# A helical minibinder against an aldehyde-activating protein

The target was an aldehyde-activating protein from Alphaproteobacteria, possibly a single domain of it. The site was a patch of β-strands and neighbouring loops, which an 89-residue minibinder faced with its second and third helices.

Target sequence: MMLKIYHGGCHCGDIRYSVDLDLSRGTMRCNCTYCRKVRNWSAACAPEALAITGEDKLSSYTLSGAVRHEFCPRCGVRLFSRGHVQELGGDFASVMVSTLDEGTEDELIAAPVKWADGLHDNWRNSPLEVRYL

Starting binder: NPKLFLKTSKIIIKILAKLADKATSVEEVEELAKIASSLTFEVRERYSEEKEKGASEEVKKEFKEVMKMLRKLKNKLFEKEEEIKKAEQ

Modelled complex:
């Protein structure tokens, strides 16, 4: 287990966070219609392992009510996806790893990227093509 | 025995919260945060094990209560760290 505490935030400083991540377990990208538009690149964390300063300043977007995609409305940076999904074991959280503070680049480069074919509801398998994501 | 594990976890959380109140440096808070993160991982792993064993609804509720306490502790530690950093500027 290589669980570490990382810090991050949006661009304007309104939102800051502390999160426990094990980047050696990988990061995720997905081809679903939402993820394609936002270029989702995330790492999962326990909801209890995410602390946020400025949480009341977040705005959210939700498609189905199960998952909230959260962003800083001042600077536009997307930071979190949080919600409750029975198939994922209930409550979950994820952090957009592009919002981690500087100095994490080597760890992000070394972290495996798991591609998910969410467009075809085939979450355990990679898409055939990822070069446009 | 999940009851003993949960009781011990609650005690550790309360001690960490008291130590956070007394902390005066970022390094102290970060060490406390590492302990809290390790405990959070252990509680979640044990919860998964107990669910697979068919844990009662009472036991599941106690795990959720402890996880809520851990979330509050992590928020407290992060707020303390931010407070100390601001004071050191």
């Amino acid at each position: 287990m290589m669980l570490k505490i990382y810090h991050g935030g949006c661009h304007c400083g309104d939102i800051r966070y502390s999160v426990d991540l094990d980047l050696s377990r990988g990061t995720m990208r997905c081809n679903c219609t939402y993820c394609r538009k936002v270029r989702n690149w995330s790492a999962a964390c326990a909801p209890e392992a995410l602390a946020i300063t400025g949480e009341d300043k977040l705005s959210s977007y939700t498609l189905s009510g199960a998952v909230r995609h959260e962003f800083c409305p001042r600077c536009g940076v997307r930071l979190f996806s949080r919600g409750h999904v029975q198939e994922l074991g209930g409550d979950f959280a994820s952090v957009m790893v592009s919002t981690l503070d500087e100095g994490t680049e080597d760890e992000l480069i070394a972290a495996p990227v798991k591609w998910a074919d969410g467009l075809h509801d085939n979450w355990r398998n990679s898409p055939l093509e990822v070069r446009y994501l | 025995n999940p009851k003993l594990f949960l009781k011990t976890s609650k005690i550790i959380i309360k001690i960490l919260a008291k130590l956070a109140d007394k902390a005066t440096s970022v390094e102290e808070v970060e060490e406390l945060a590492k302990i809290a993160s390790s405990l959070t991982f252990e509680v979640r792993e044990r919860y998964s094990e107990e669910k697979e064993k068919g844990a009662s609804e009472e036991v599941k509720k106690e795990f959720k209560e402890v996880m809520k306490m851990l979330r509050k502790l992590k928020n407290k530690l992060f707020e303390k760290e931010e407070e100390i950093k601001k004071a050191e500027q």

All structures and effects on binding here came from prediction, so they are plausible estimates and not measurements.

In the starting model, binder helix 2 placed Ser37 at target Asp20, Phe41 at target Met1 and Arg44 at target Ala46 and Glu48. On helix 3, Met67 and Arg71 also met target Glu48, Lys74 paired with target Asp20, and Phe78 lay across the strands. Each mutant was made from, and compared with, the baseline, the best design up to that point. Below, residues belong to the binder unless assigned to the target.

## Helix 2 and the target's loops

R44V was disfavored by the calculation. Arg44 had rested on target Ala46 and formed a salt bridge with target Glu48, whereas the short, uncharged valine only grazed that glutamate. Arg71 and Lys74 also lost some packing, and a new contact from Thr40 apparently did not compensate.

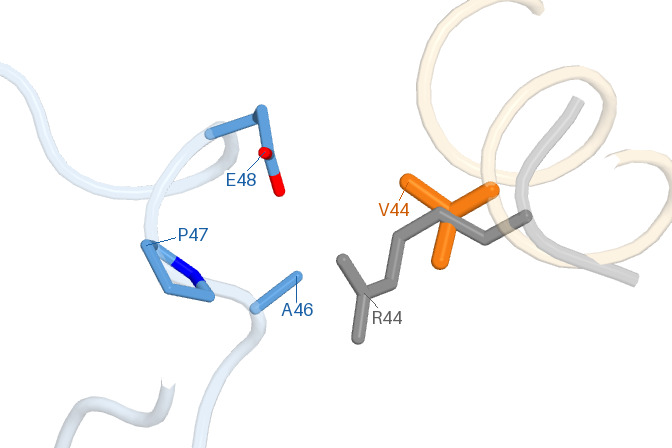
R44V beside target Ala46, Pro47 and Glu48, with the old side chain gray, the new one orange and target residues blue. The close-ups each come from a single predicted structure, whose polar contacts are dashed; some don't hold up in repeat predictions, and the text doesn't count them.

For T40N+F41L, the predicted effect was strongly negative. Asn40 lay against target Glu48, which threonine had hardly reached, while Leu41 met target Leu3 instead of Met1. Losing the broad aromatic ring may have mattered, but the two changes could not be separated.

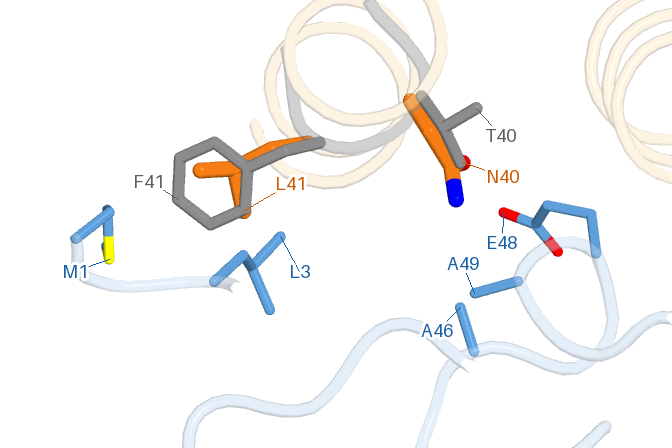
T40N+F41L near target Met1, Leu3 and Glu48.

## The middle and rim of the site

K74Y was predicted to be very harmful. Lys74 had run along target Val19, Ala49, Leu50 and Ala51, with its amine paired to target Asp20. Tyrosine is bulkier and has no positive charge, and the calculation could no longer place the binder reliably.

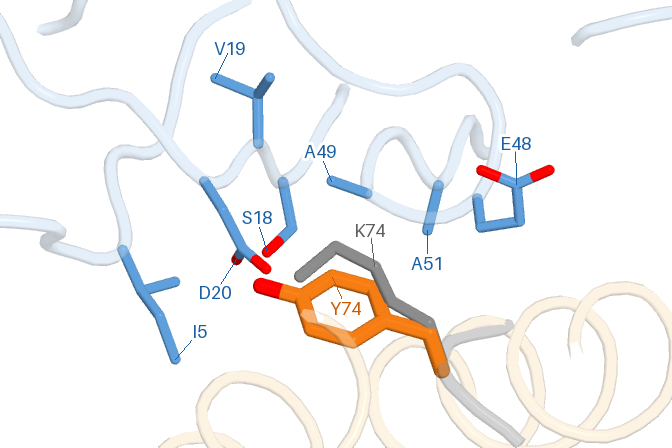
K74Y laid onto the earlier pose, near target Val19, Asp20 and Ala51.

The calculation favored E30M, which became the baseline. Glu30 had made no lasting contact, but methionine settled against target Ile5 and His7, presumably because a flexible, nonpolar chain suited that strand surface better than a carboxylate. Elsewhere, Lys74 gained a hydrogen bond to target Ser18, and Glu81 gained one to target His7.

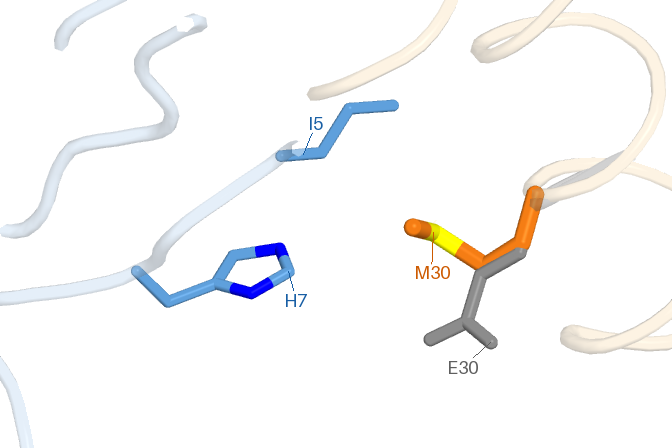
E30M beside target Ile5 and His7.

F41L+K74Y was strongly disfavored. It removed both the ring on target Met1 and the lysine bonded to target Ser18 and Asp20, and no dependable complex emerged. K74Y alone had done the same earlier, so this said little about Leu41.

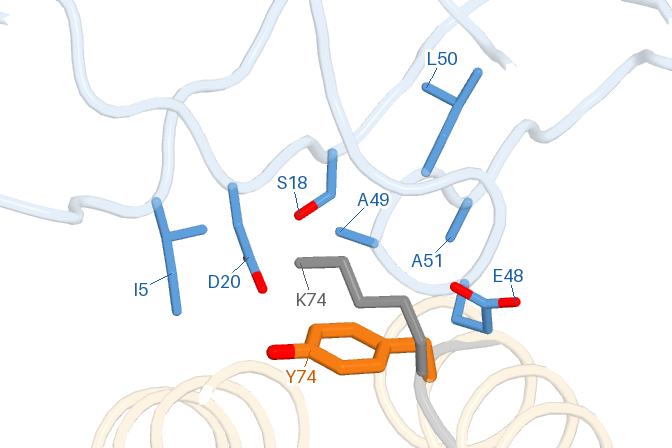
K74Y from this mutant laid onto the earlier pose, near target Ser18, Asp20 and Ala49.

R44P had a negative predicted effect. Proline, which also tends to strain a helix, only brushed target Ala46 and Glu48 and could not keep the salt bridge. Thr40 found a hydrogen bond to target Asp20, but Lys74 let go of target Ser18 and Ala49.

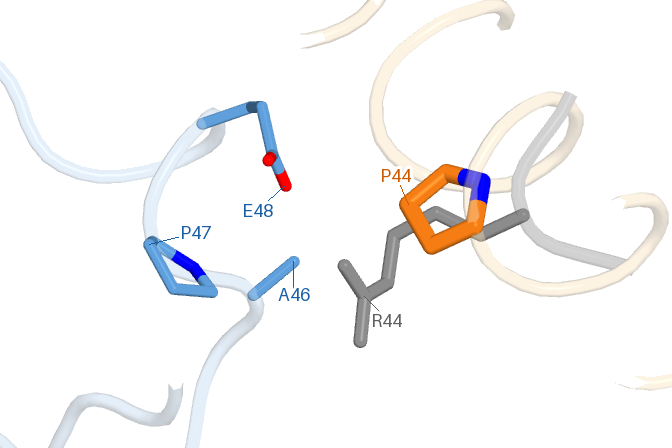
R44P beside target Ala46, Pro47 and Glu48.

## Helix 3 along the strands

K74A+N75Q was predicted to do substantial harm. The binding mode became uncertain. Asn75 had only skimmed target Leu50, Ala51 and Ile52, so the likelier cause was the loss of the lysine's reach and charge, although glutamine was never tested alone.

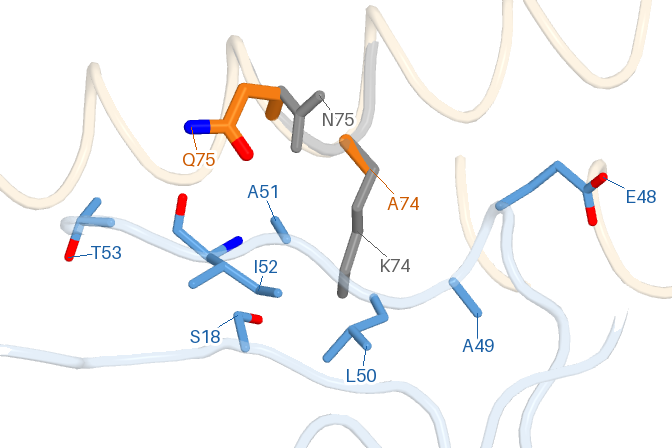
K74A+N75Q laid onto the earlier pose, near target Ser18, Ala51 and Ile52.

With K74E, the predicted effect was sharply negative. This would put an acid where lysine had paired with target Asp20, and again the binder had no reliable position. Repulsion may have contributed, but the tyrosine result suggested that losing what lysine supplied was the common problem.

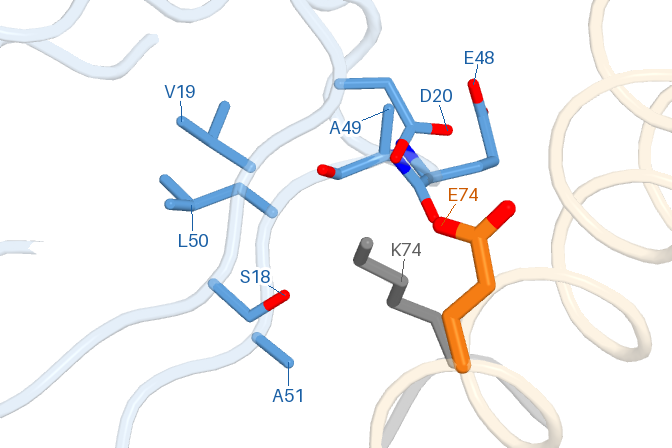
K74E laid onto the earlier pose, near target Ser18, Asp20 and Glu48.

E81N was heavily disfavored by the calculation. Glu81 had both leaned on target His7 and hydrogen-bonded to it, while the shorter, neutral asparagine scarcely reached it. Met30 lost that histidine too, Phe78 lost target Ile52, and Glu82 lost its hydrogen bond to target Thr53, suggesting that this whole end had loosened.

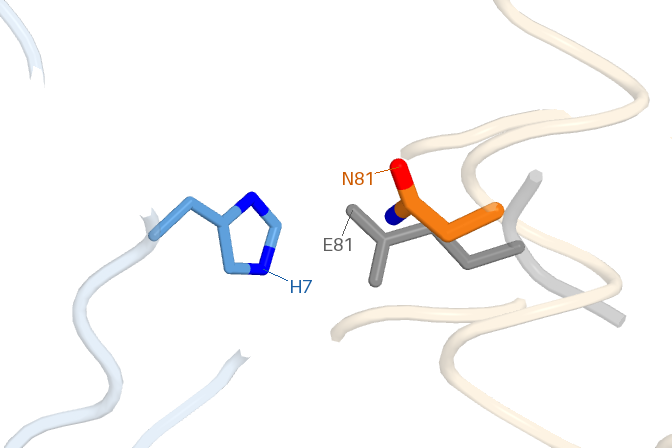
E81N beside target His7.

## Around the central contacts

A33M+N75H was predicted to be markedly harmful. Both new side chains added contacts: Met33 packed against target Ile5, and His75 hydrogen-bonded to the backbone of target Ile52. However, Lys74 came away from target Ser18 and Ala51. One or both larger residues may have displaced the binder at the expense of its central contacts.

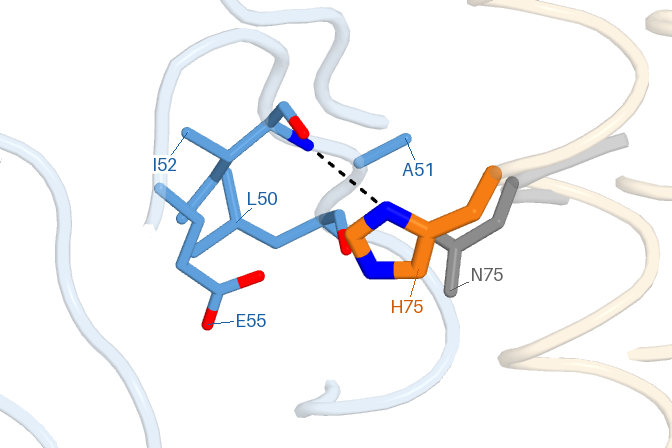
N75H from this mutant, near target Leu50, Ala51 and Ile52.

The calculation strongly disfavored F41H. Like leucine before it, histidine sat on target Leu3 rather than Met1, and Lys74 lost its bond to target Ser18. This nonpolar corner seemed to prefer the large hydrophobic ring of phenylalanine.

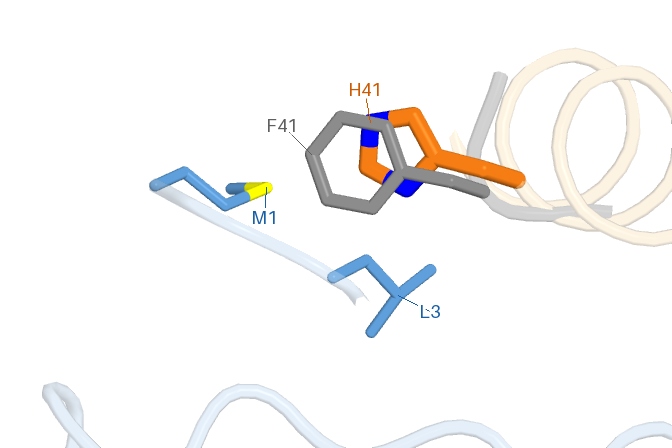
F41H beside target Met1 and Leu3.

L70A+R71K was predicted to be helpful, and both changes joined E30M in the baseline. Position 70 stayed marginal to target Glu48. Lys71 kept arginine's packing on that glutamate and added hydrogen bonds to the backbone of target Pro47 and Leu50, despite lying near the like-charged target Arg82. Thr40 also gained target Glu48, and Phe41 gained target Leu3. A compact amine may have fitted the backbone carbonyls better than a guanidinium, but the alanine could have contributed too.

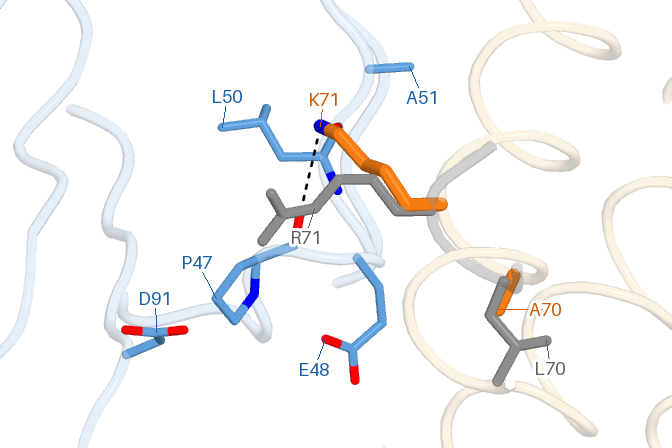
L70A+R71K near target Pro47, Glu48 and Leu50.

K71R+F78S had a large negative predicted effect, leaving no trustworthy pose. Besides giving up the lysine that bonded to the target backbone, it removed a ring that covered target His7, Arg16, Tyr17, Ser18, Ala51 and Ile52. Arg71 had been compatible with earlier complexes, which pointed toward the small, polar serine without proving it responsible.

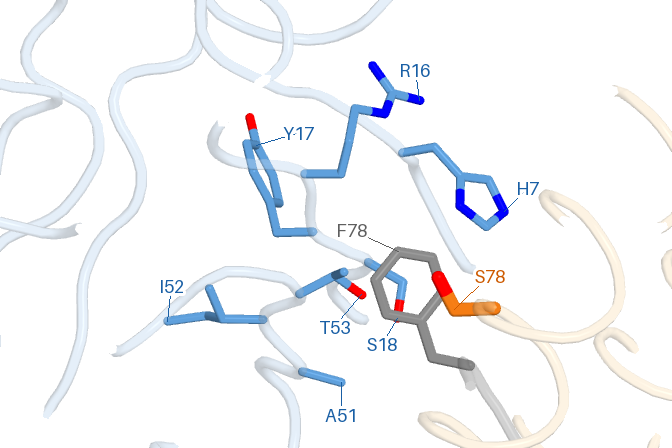
F78S from this mutant, near target His7, Tyr17, Ser18 and Ile52.

## The two ends of the interface

K34L+R44Q was strongly disfavored. Leu34 packed on target Ile5, which lysine had only grazed. Gln44 traded the salt bridge to target Glu48 for a hydrogen bond and left target Ala46, while Thr40 lost its hold on that glutamate. Weaker contact with this loop was a possible cause, though the pair removed two positive charges at once.

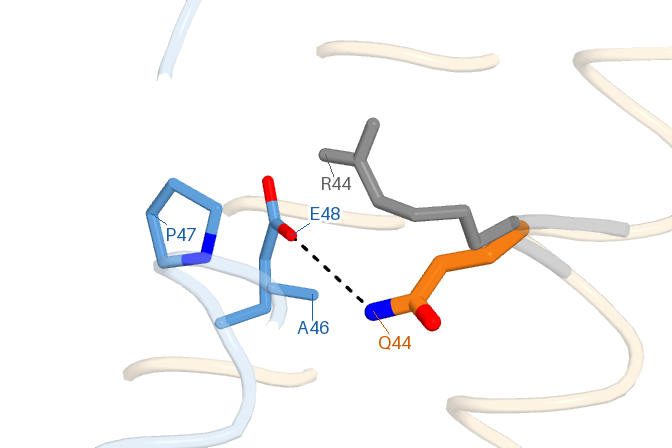
R44Q from this mutant, beside target Ala46, Pro47 and Glu48.

M30Q+A33Q was predicted to be harmful. Gln30 lost the methionine's packing on target Ile5 and His7, and Gln33 remained as peripheral as alanine had been. Asn75 gained contacts, but Lys74 lost target Ser18 and Ala51. The result fitted a preference for a nonpolar residue at position 30.

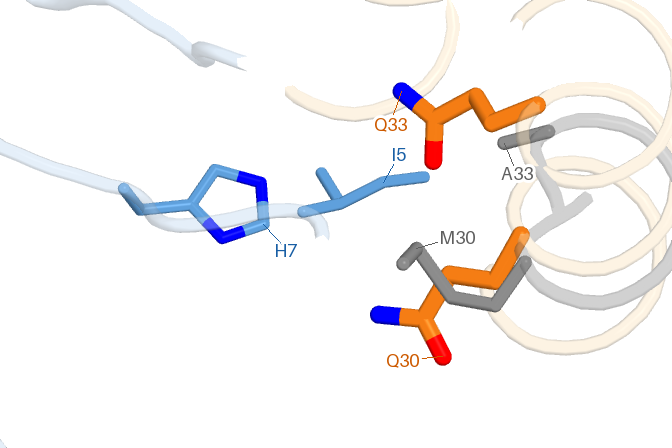
M30Q+A33Q beside target Ile5 and His7.

For E81D, the predicted effect was severely negative. Aspartate kept the charge of the glutamate that had bonded to target His7 but was one methylene shorter, and the complex could not be modelled with confidence. Together with E81N, this suggested that reach mattered here.

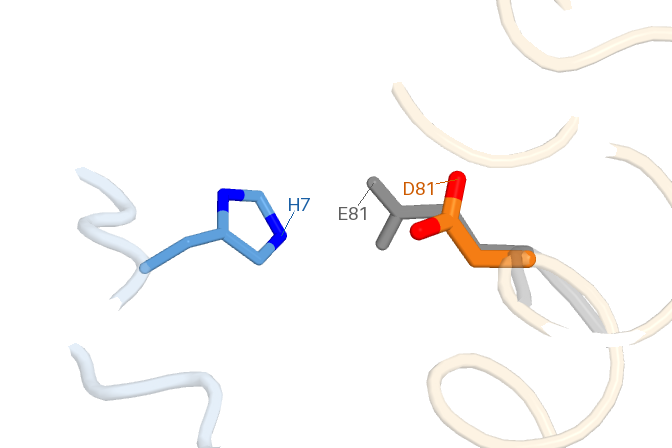
E81D laid onto the earlier pose, beside target His7.

S37A+R44P was predicted to be harmless but no improvement, so the baseline stayed. Ala37 exchanged serine's hydrogen bond to target Asp20 for packing on that residue and target Leu3. Pro44 kept target Ala46 but lost the salt bridge. Thr40 bonded to target Asp20, as it had when R44P alone was disfavored, so that bond did not explain the difference. Either Ala37 or the intervening L70A+R71K may have made proline tolerable.

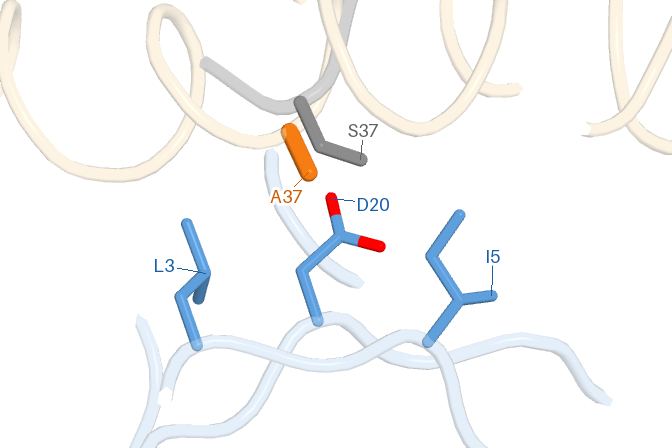
S37A from this mutant, near target Leu3, Ile5 and Asp20.

R44G+F78E was predicted to be highly harmful. It stripped away the side chain that paired with target Glu48 and replaced the ring on the strands with an acid. No convincing placement remained, and either change could have contributed.

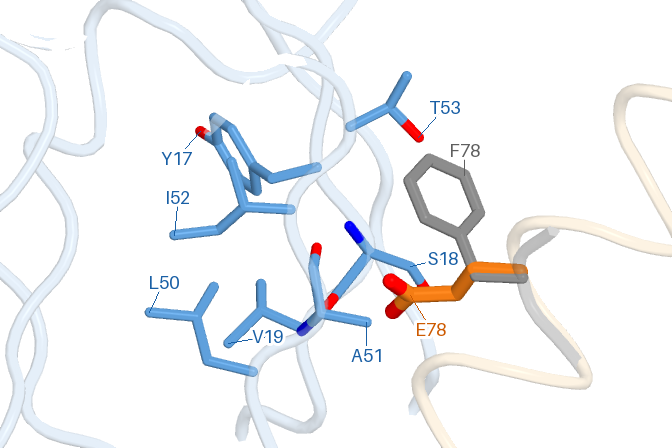
F78E from this mutant laid onto the earlier pose, near target Tyr17, Ser18 and Ala51.

## The whole interface

The best design carried E30M+L70A+R71K. The calculation favored it greatly over the start and modelled its interface with confidence.

Final binder: NPKLFLKTSKIIIKILAKLADKATSVEEVMELAKIASSLTFEVRERYSEEKEKGASEEVKKEFKEVMKMAKKLKNKLFEKEEEIKKAEQ

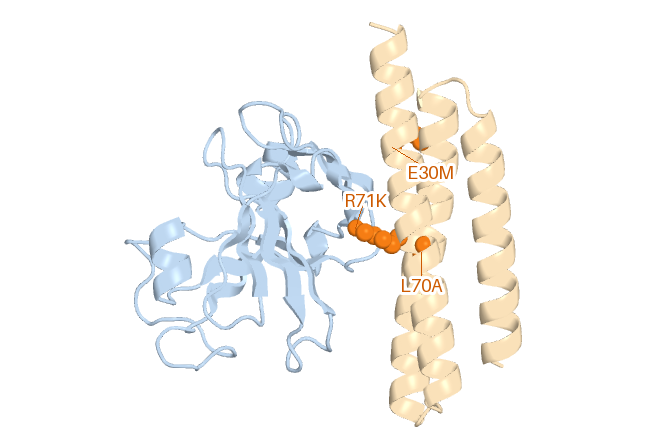
The final complex, with the target pale blue, the binder pale orange and side chains that differ from the start as orange spheres.

The predictions favored a lysine at position 74, long enough to pack across the middle of the site while bonding to target Ser18 and Asp20. On the strands, they favored nonpolar Met30 against target Ile5 and His7, and a full-length glutamate at 81 to reach that histidine. Phe78 supplied broad coverage between them, although it was only ever replaced alongside another change.

At the loops, the preferred arrangement was Phe41 over target Met1 and Leu3, Lys71 (introduced with Ala70) at the backbone of target Pro47 and Leu50, and Arg44 paired with target Glu48. That last salt bridge was usually preferred, but proved dispensable in one combination.

The calculations argued against replacing Lys74, shortening Glu81, giving up either phenylalanine, or putting a polar residue at position 30. They also gave little reason to add peripheral contacts where Lys74 lost its own as a result.